Researcher: A tryptophan sits on one of the target's helices, next to a set of strands and a loop, and a 73-residue minibinder lies across this site. The target is a putative pre-16S rRNA nuclease from Gammaproteobacteria.

Target sequence: MTAGAVLGFDVGARRIGVAVGNGITGTASELGLIEVRDGIPDWSGFDRLLKDWSPAQLVVGDPLNDDPTQPDPPARQRARGFARAAARRSGLPVVLVDERRSSKEAAERFANQRRAGLKRRADAEVIDALAAVIIVERFLAGYPPAP

Starting binder: VKELMRRGKNAKTQEEVEKLARDVVSMYEGGEFSKKDKKKLAKHYKKIAKKGEGIMKKEMVILFKFMTVILSN

Co-folded model of the target and the binder:
Amino acid sequence: MTAGAVLGFDVGARRIGVAVGNGITGTASELGLIEVRDGIPDWSGFDRLLKDWSPAQLVVGDPLNDDPTQPDPPARQRARGFARAAARRSGLPVVLVDERRSSKEAAERFANQRRAGLKRRADAEVIDALAAVIIVERFLAGYPPAP
Amino acid sequence: VKELMRRGKNAKTQEEVEKLARDVVSMYEGGEFSKKDKKKLAKHYKKIAKKGEGIMKKEMVILFKFMTVILSN
Repeated sequence: MTAGAVLGFDVGARRIGVAVGNGITGTASELGLIEVRDGIPDWSGFDRLLKDWSPAQLVVGDPLNDDPTQPDPPARQRARGFARAAARRSGLPVVLVDERRSSKEAAERFANQRRAGLKRRADAEVIDALAAVIIVERFLAGYPPAP
Repeated sequence: VKELMRRGKNAKTQEEVEKLARDVVSMYEGGEFSKKDKKKLAKHYKKIAKKGEGIMKKEMVILFKFMTVILSN
């Protein structure tokens, strides 16, 4: 199990959700977002995360295509492009994790938190960050990588 | 809360900080912290992490940062 911090990313067209995980506790939590402008992630924000957390491992959600006979959708192309760029920029190992239904799970988790009075309504940014938490949790649990 | 703050202040080894982190996460997941107590602990552990940079082992600093993040959510 990874001893250092793990940073996880849920790559979207306009925002990238960010979470931090820890192999000692086996848990993850929201950190925030990286903005995407004109298809370009805020790499300065990415660099600050690396400096702040000195992670040993990066994890990126891979929105798998349910029909393998179809070309990869834009979401998967974005995720894989980000993973390659992150690996080059950081020099760290990057693992892709099956993120199918992670956004649905994140939305359900957020709705439950709101009903309990723990979170305020409607922040798509919070849902994106929770999706990143789920991705890191899956990695820490040994979730199989994308085929 | 006061006991968890004392443990954070007095921890000297990686093993002590790791046990503290597991205990804090366990209590957080069990719903054992009030909102006020989470804020108090998060502030305390944030200060420990900041003061420990360059002095404590990096892995210990990261664990205090992690506990701060958990308690802030």

How do the two meet?

Modeller: The binder's fourth helix runs past that tryptophan, Trp53, and over the strands, while its second helix lies against the target loop carrying Ile24 and Thr25. Every structure and outcome here comes from a computational model, with no experimental check. Each trial is compared with the reference, the best design so far.

Researcher: The first trial is p.Ala21Met, in the binder's second helix. The alanine only grazes target Thr25.

Modeller: Predicted binding is about the same, so the replacement is not kept. Methionine reaches target Asn22 and Ile24, but binder Val25 and Phe66 give up some contacts, which may cancel the gain.

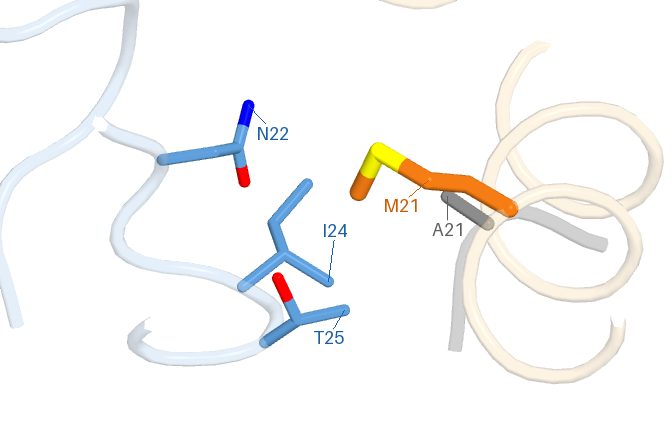
The p.Ala21Met replacement beside target Asn22, Ile24 and Thr25, with the old side chain gray, the new one orange and target residues blue. Only one of the repeated predictions is pictured each time, with dashes for its possible hydrogen bonds; the text follows the consensus of the predictions, so the two can differ.

Researcher: What about p.Lys65Tyr? This fourth-helix lysine lies against target Trp53 and hydrogen bonds to the backbone of target Asp52.

Modeller: That is a poorer predicted binder. Tyrosine still meets Trp53, but the hydrogen bond goes, and binder Phe66 leaves target Ala28. A rigid ring probably fits here less well than a long, flexible chain.

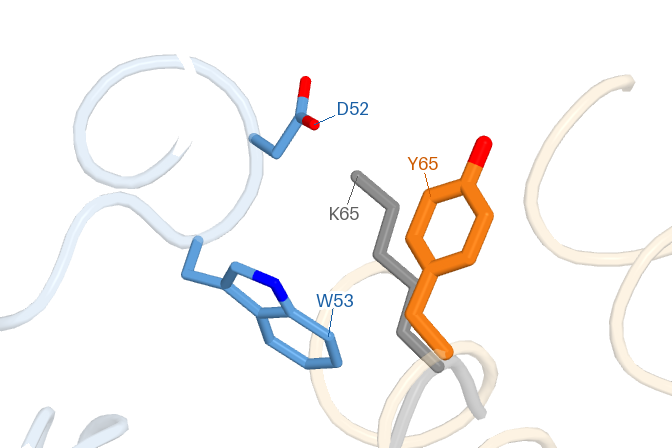
The p.Lys65Tyr replacement with target Asp52 and Trp53.

Researcher: The binder ends in Asn73, which hydrogen bonds to target Ser29 and Glu30. How does p.Asn73Tyr fare?

Modeller: Predicted binding is weaker. Tyrosine rests against Glu30 and makes neither bond. The small amide seems better placed for the polar groups along this strand.

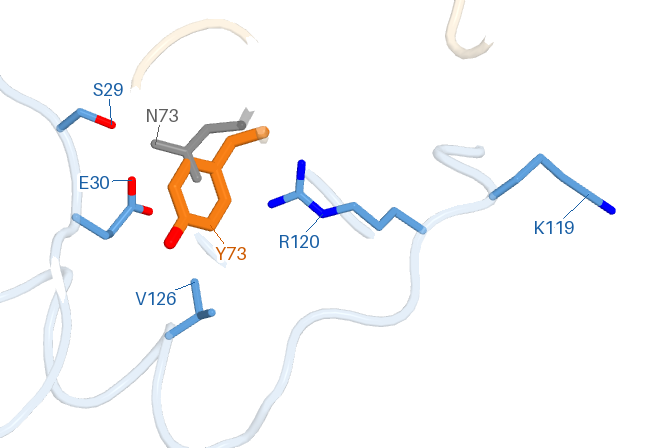
The p.Asn73Tyr replacement with nearby target residues, including Ser29 and Glu30.

Researcher: Next is p.Glu29Arg/p.Phe66His. Binder Glu29, in the second helix, brushes target Thr27. Binder Phe66, in the fourth, spreads over target Val20, Gly21, Asn22, Thr25, Thr27 and Ala28.

Modeller: The pair makes a poorer predicted binder. Arginine only skims target Gly26 and Thr27, histidine keeps just Gly21 and Asn22, and binder Ile70 and Asn73 lose their hold on target Ser29. A smaller, more polar ring plausibly covers the strands less well, though either replacement could contribute.

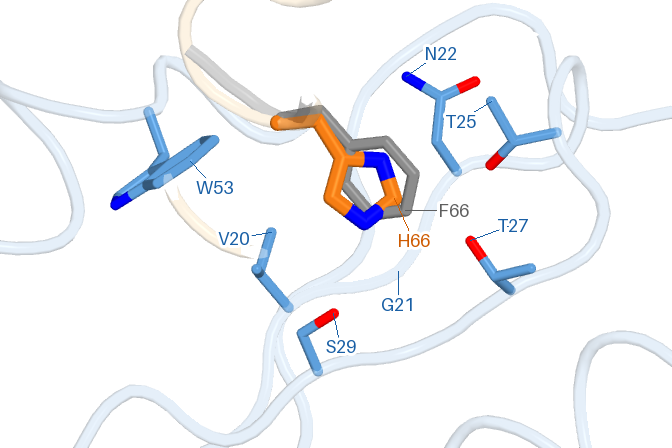
The p.Phe66His replacement among target residues including Val20, Gly21 and Asn22.

Researcher: And p.Ile62Val/p.Lys65Met? Both old residues touch target Trp53, and the lysine also bonds to the target's Asp52 backbone.

Modeller: There is little change in predicted binding, and the reference stays. Both new side chains touch Trp53, and methionine also lies against Asp52, without the hydrogen bond. Binder Lys58 gains bonds to the backbone of target Lys51 and Asp52, while binder Phe66 leaves target Thr25. The lysine's bond therefore looks dispensable, perhaps because methionine is similarly long and flexible, or because Lys58 compensates.

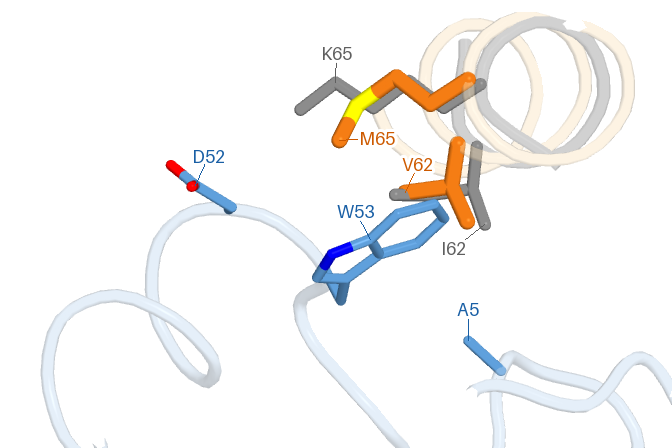
The p.Ile62Val/p.Lys65Met replacements near target Ala5, Asp52 and Trp53.

Researcher: What does p.Glu29Gln do? The binder's glutamate has only that light contact with target Thr27.

Modeller: It gives a better predicted binder, which becomes the reference. Glutamine touches Thr27 just as lightly, so the contacts do not explain the gain. Removing a negative charge at the rim of the interface might help.

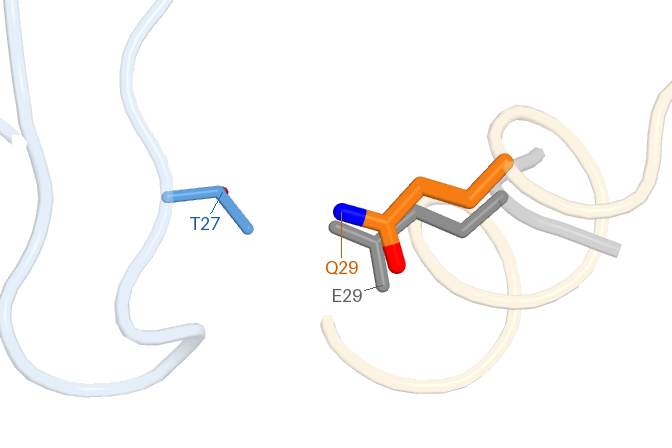
The p.Glu29Gln replacement beside target Thr27.

Researcher: Then comes p.Tyr28His/p.Leu63Met. Binder Tyr28, in the second helix, has no consistent contact with the target. Binder Leu63, in the fourth, just reaches target Asn22 and Ile24.

Modeller: Predicted binding is stronger, and both replacements join Gln29 in the reference. Histidine also stays clear of the target, while methionine settles against Asn22 and Ile24. Its unbranched chain may reach the loop more easily, but the credit belongs to the pair.

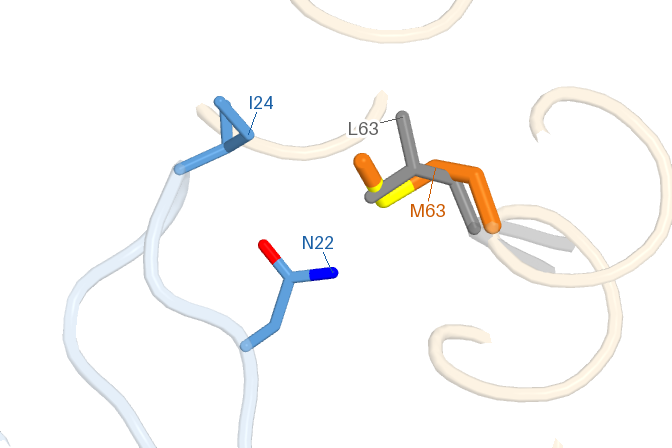
The p.Leu63Met replacement with target Asn22 and Ile24.

Researcher: How about p.Gln29Lys/p.Phe66Val? The glutamine grazes target Thr27, and the phenylalanine now covers target Val20, Gly21, Asn22 and Thr25.

Modeller: This is a far poorer predicted binder. Lysine grazes Thr27 too, but valine keeps only Asn22. Binder Ile70 also loses target Ser29, and binder Asn73 loses target Glu30. Valine is probably too short to fill the ring's space, although the lysine's share is unknown.

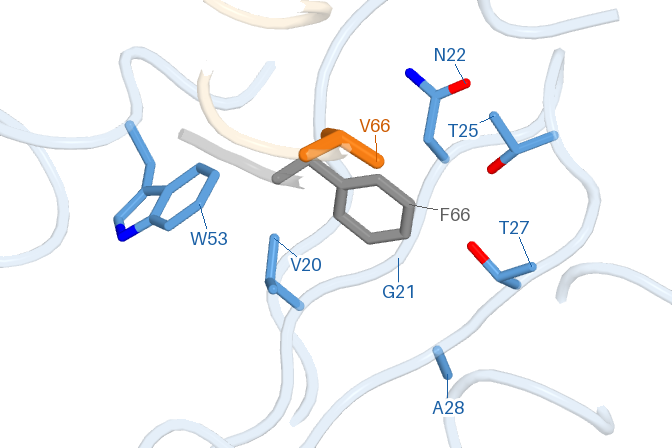
The p.Phe66Val replacement among target residues including Val20, Gly21, Asn22 and Thr25.

Researcher: In p.Val25Ile/p.Lys35Arg, the binder's second-helix valine sits against target Thr25 and Thr27, and its third-helix lysine has a faint contact with target Gly117. What happens?

Modeller: Predicted binding hardly moves, and neither is kept. Isoleucine meets both threonines, arginine makes no lasting contact, and binder Phe66 leaves target Thr25. A slightly larger branched side chain appears to fit without adding anything.

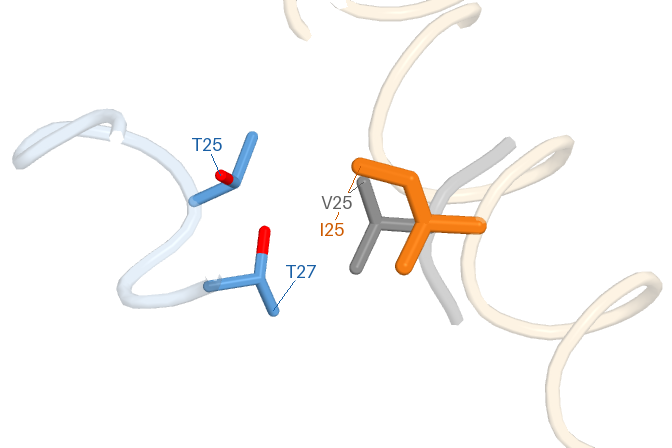
The p.Val25Ile replacement with target Thr25 and Thr27.

Researcher: What of p.Asn73Glu? In this reference the asparagine hydrogen bonds to target Ser29 and the backbone of target Glu30, and also leans on Glu30.

Modeller: The result is weaker predicted binding. Glutamate keeps the bond to Ser29 but loses Glu30. Unlike an amide, its carboxylate cannot donate a hydrogen bond, and it brings negative charge toward an acidic residue. Either could account for the loss.

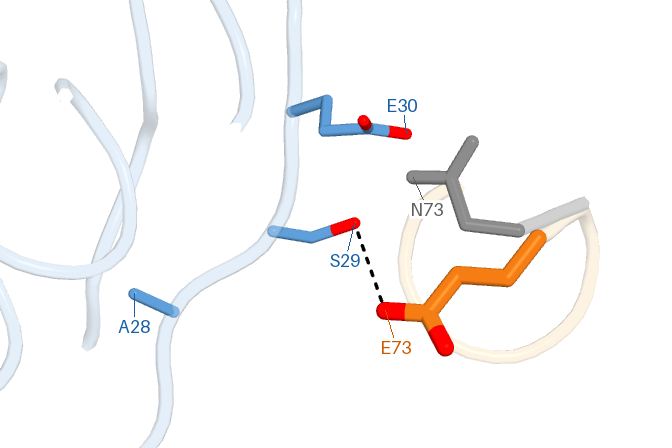
The p.Asn73Glu replacement with target Ala28, Ser29 and Glu30.

Researcher: And p.Lys65Asn, replacing the lysine that touches target Trp53 and bonds to the target's Asp52 backbone?

Modeller: Asparagine makes a poorer predicted binder. It touches Trp53 but loses Asp52. Lysine and methionine both span the two residues, whereas tyrosine and asparagine do not, so reach and flexibility seem to matter more than charge.

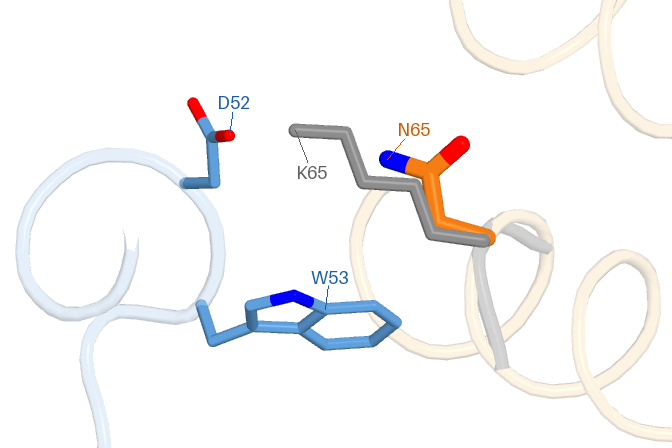
The p.Lys65Asn replacement beside target Asp52 and Trp53.

Researcher: Now p.Glu18Leu/p.Val69Leu. Binder Glu18, in the second helix, rests on target Ile24. Binder Val69, in the fourth, contacts target Leu31 and Trp53.

Modeller: Predicted binding is much weaker. Leu18 still meets Ile24, and Leu69 keeps both partners and adds target Ser29, while binder Phe66 leaves target Thr25. The contacts offer little explanation. Leu69 might crowd a snug space, but the two effects cannot be separated.

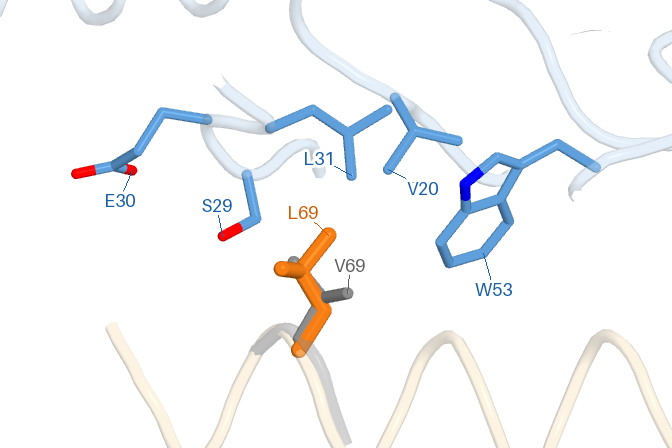
The p.Val69Leu replacement among target residues including Ser29, Leu31 and Trp53.

Researcher: What about p.Ala21Met/p.Phe66Gln? The alanine is at the fringe of target Thr25, and the ring lies over target Val20, Gly21, Asn22 and Thr25.

Modeller: Together they give a much poorer predicted binder. Methionine meets Asn22 and Thr25. Glutamine hydrogen bonds to Asn22 and the Gly21 backbone and touches target Trp53, but leaves Val20 and Thr25. Binder Val25 loses target Thr27, and binder Met63 loses Asn22 and target Ile24. Since p.Ala21Met alone is neutral in the starting design, glutamine is the likelier cause: its hydrogen bonds apparently cannot replace a broad nonpolar face.

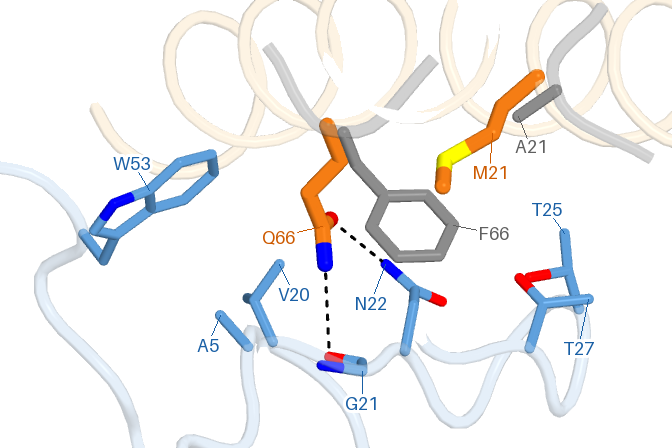
The p.Ala21Met/p.Phe66Gln replacements among target residues including Gly21, Asn22, Thr25 and Trp53.

Researcher: How does p.Val25Trp compare? The binder's valine contacts target Thr25 and Thr27.

Modeller: Predicted binding is far weaker. Tryptophan keeps only Thr27, binder Phe66 loses target Thr25, and binder Ile70 loses target Ser29. A space that accepts valine or isoleucine is probably too tight for an indole, which may disturb the neighbouring helix.

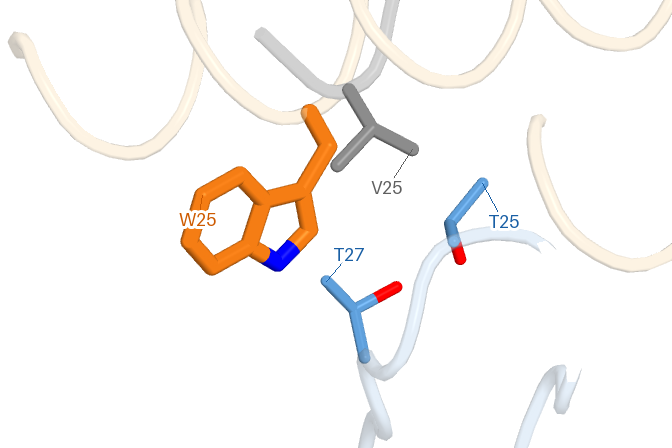
The p.Val25Trp replacement with target Thr25 and Thr27.

Researcher: And p.Ile62Val by itself, where the isoleucine sits against target Trp53?

Modeller: It leaves predicted binding essentially unchanged, so isoleucine stays. Valine holds the same contact, suggesting that the extra methyl group contributes little.

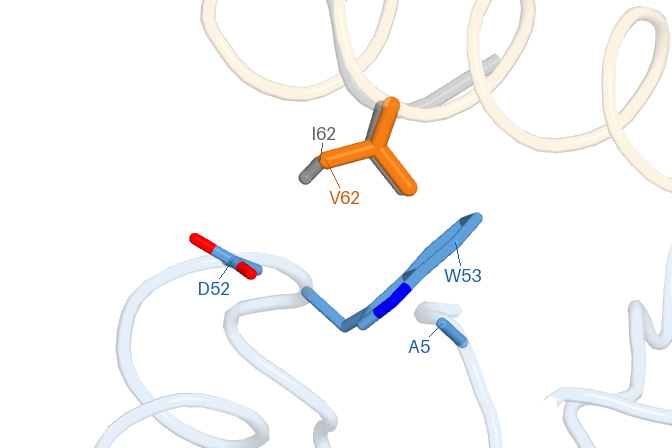
The p.Ile62Val replacement near target Ala5, Asp52 and Trp53.

Researcher: Next is p.Ala21Phe/p.Asn73Tyr. The alanine skims target Thr25, and the asparagine bonds to target Ser29 and Glu30.

Modeller: That design is a far poorer predicted binder. Phe21 contacts target Asn22, Ile24 and Thr25, but Tyr73 has no stable partner. Binder Phe66 trades target Thr25 for Ala5 and Trp53, binder Val25 loses target Thr27, and binder Met63 loses Asn22. The missing terminal hydrogen bonds probably hurt, and the bulk of Phe21 may add to the cost.

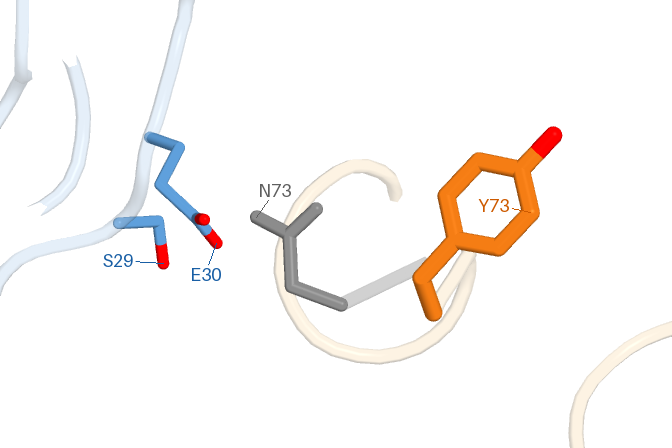
The p.Asn73Tyr replacement with target Ser29 and Glu30.

Researcher: What happens with p.Ala21Met/p.Met27Gln? Binder Ala21 has its slight contact with target Thr25, while binder Met27, also in the second helix, has no regular partner on the target.

Modeller: Predicted binding is stronger, and the reference takes both. Met21 lies against target Asn22, Ile24 and Thr25, while Gln27 stays off the target. Binder Met63 gives up Asn22 and Ile24, and binder Phe66 gives up Thr25, so Met21 seems to take over the loop. Because p.Ala21Met alone makes no difference in the starting design, the gain may depend on Gln27 or on the replacements kept earlier.

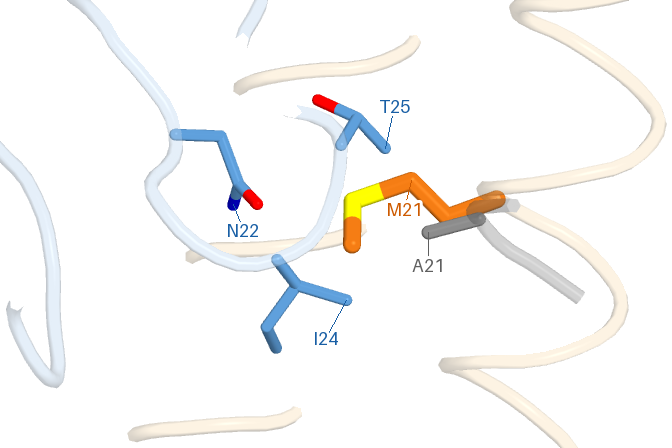
The p.Ala21Met replacement against target Asn22, Ile24 and Thr25.

Researcher: And p.Phe66Leu? The ring now covers target Val20, Gly21, Asn22 and Ala28.

Modeller: Leucine gives a poorer predicted binder. It keeps Val20 and Asn22 and adds target Trp53, but loses Gly21 and Ala28. Binder Met63 regains target Ile24, while binder Met21, Val25 and Ile70 lose target Asn22, Thr27 and Ser29 respectively. This trial isolates position 66, and suggests that being nonpolar is not enough: a flat ring can lie over the backbone that glycine leaves exposed.

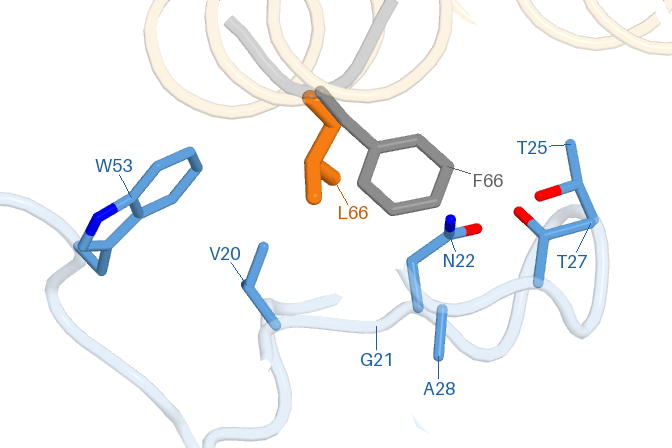
The p.Phe66Leu replacement among target residues including Val20, Gly21, Asn22, Ala28 and Trp53.

Researcher: How does p.Asn73Tyr fare in this reference? The asparagine still bonds to target Ser29 and the Glu30 backbone.

Modeller: Predicted binding is much weaker. Tyrosine merely rests against Glu30, with both bonds gone. As in the other trials at this position, the compact amide seems to be what fits the strand.

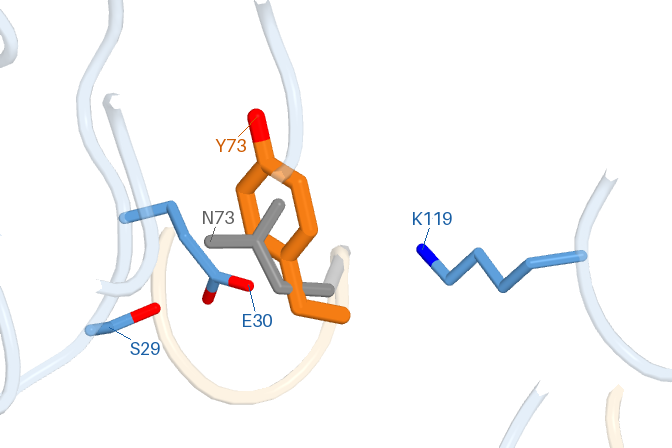
The p.Asn73Tyr replacement near target Ser29, Glu30 and Lys119.

Researcher: Which design is best overall?

Modeller: The one carrying p.Ala21Met/p.Met27Gln/p.Tyr28His/p.Glu29Gln/p.Leu63Met. It is a far better predicted binder than the starting design, and its interface is modelled with confidence.

Final binder: VKELMRRGKNAKTQEEVEKLMRDVVSQHQGGEFSKKDKKKLAKHYKKIAKKGEGIMKKEMVIMFKFMTVILSN

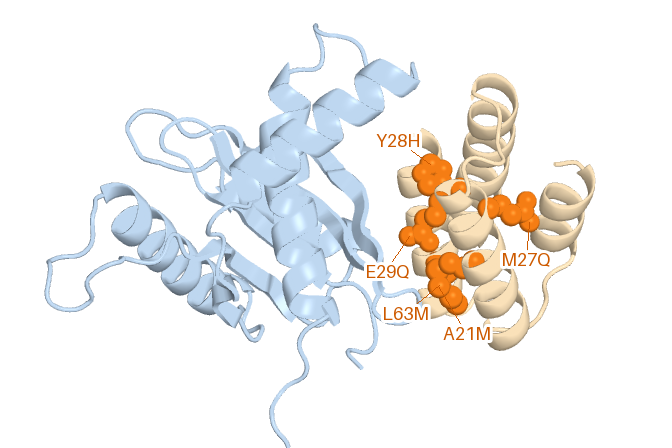
The whole final complex, with the target pale blue, the binder pale orange and side chains that differ from the start as orange spheres.

Researcher: So what does this target want from a binder?

Modeller: The predictions favor phenylalanine at binder position 66, lying over target Val20, Gly21, Asn22 and Ala28, and asparagine at 73, hydrogen bonding to target Ser29 and Glu30. Around target Trp53, they favor isoleucine or valine at 62, a long, flexible chain at 65 and, less certainly, valine at 69. Binder Lys58 and Ile70 meet target Ser54 and Ser29 respectively, though no trial replaces them.

Along the target's loop, binder Glu18 and Arg22 flank Ile24, and the predictions favor a small branched side chain at 25. At the rim, glutamine is preferred to glutamate at 29. Methionine at 21 with glutamine at 27, and histidine at 28 with methionine at 63, are favored as pairs.

The things to avoid, on these predictions, are smaller or polar residues at 66, tyrosine or glutamate at 73, tyrosine or asparagine at 65, tryptophan at 25, and leucines at 18 and 69 together. The modelled gains come from around the edges of the interface, with its central side chains left in place.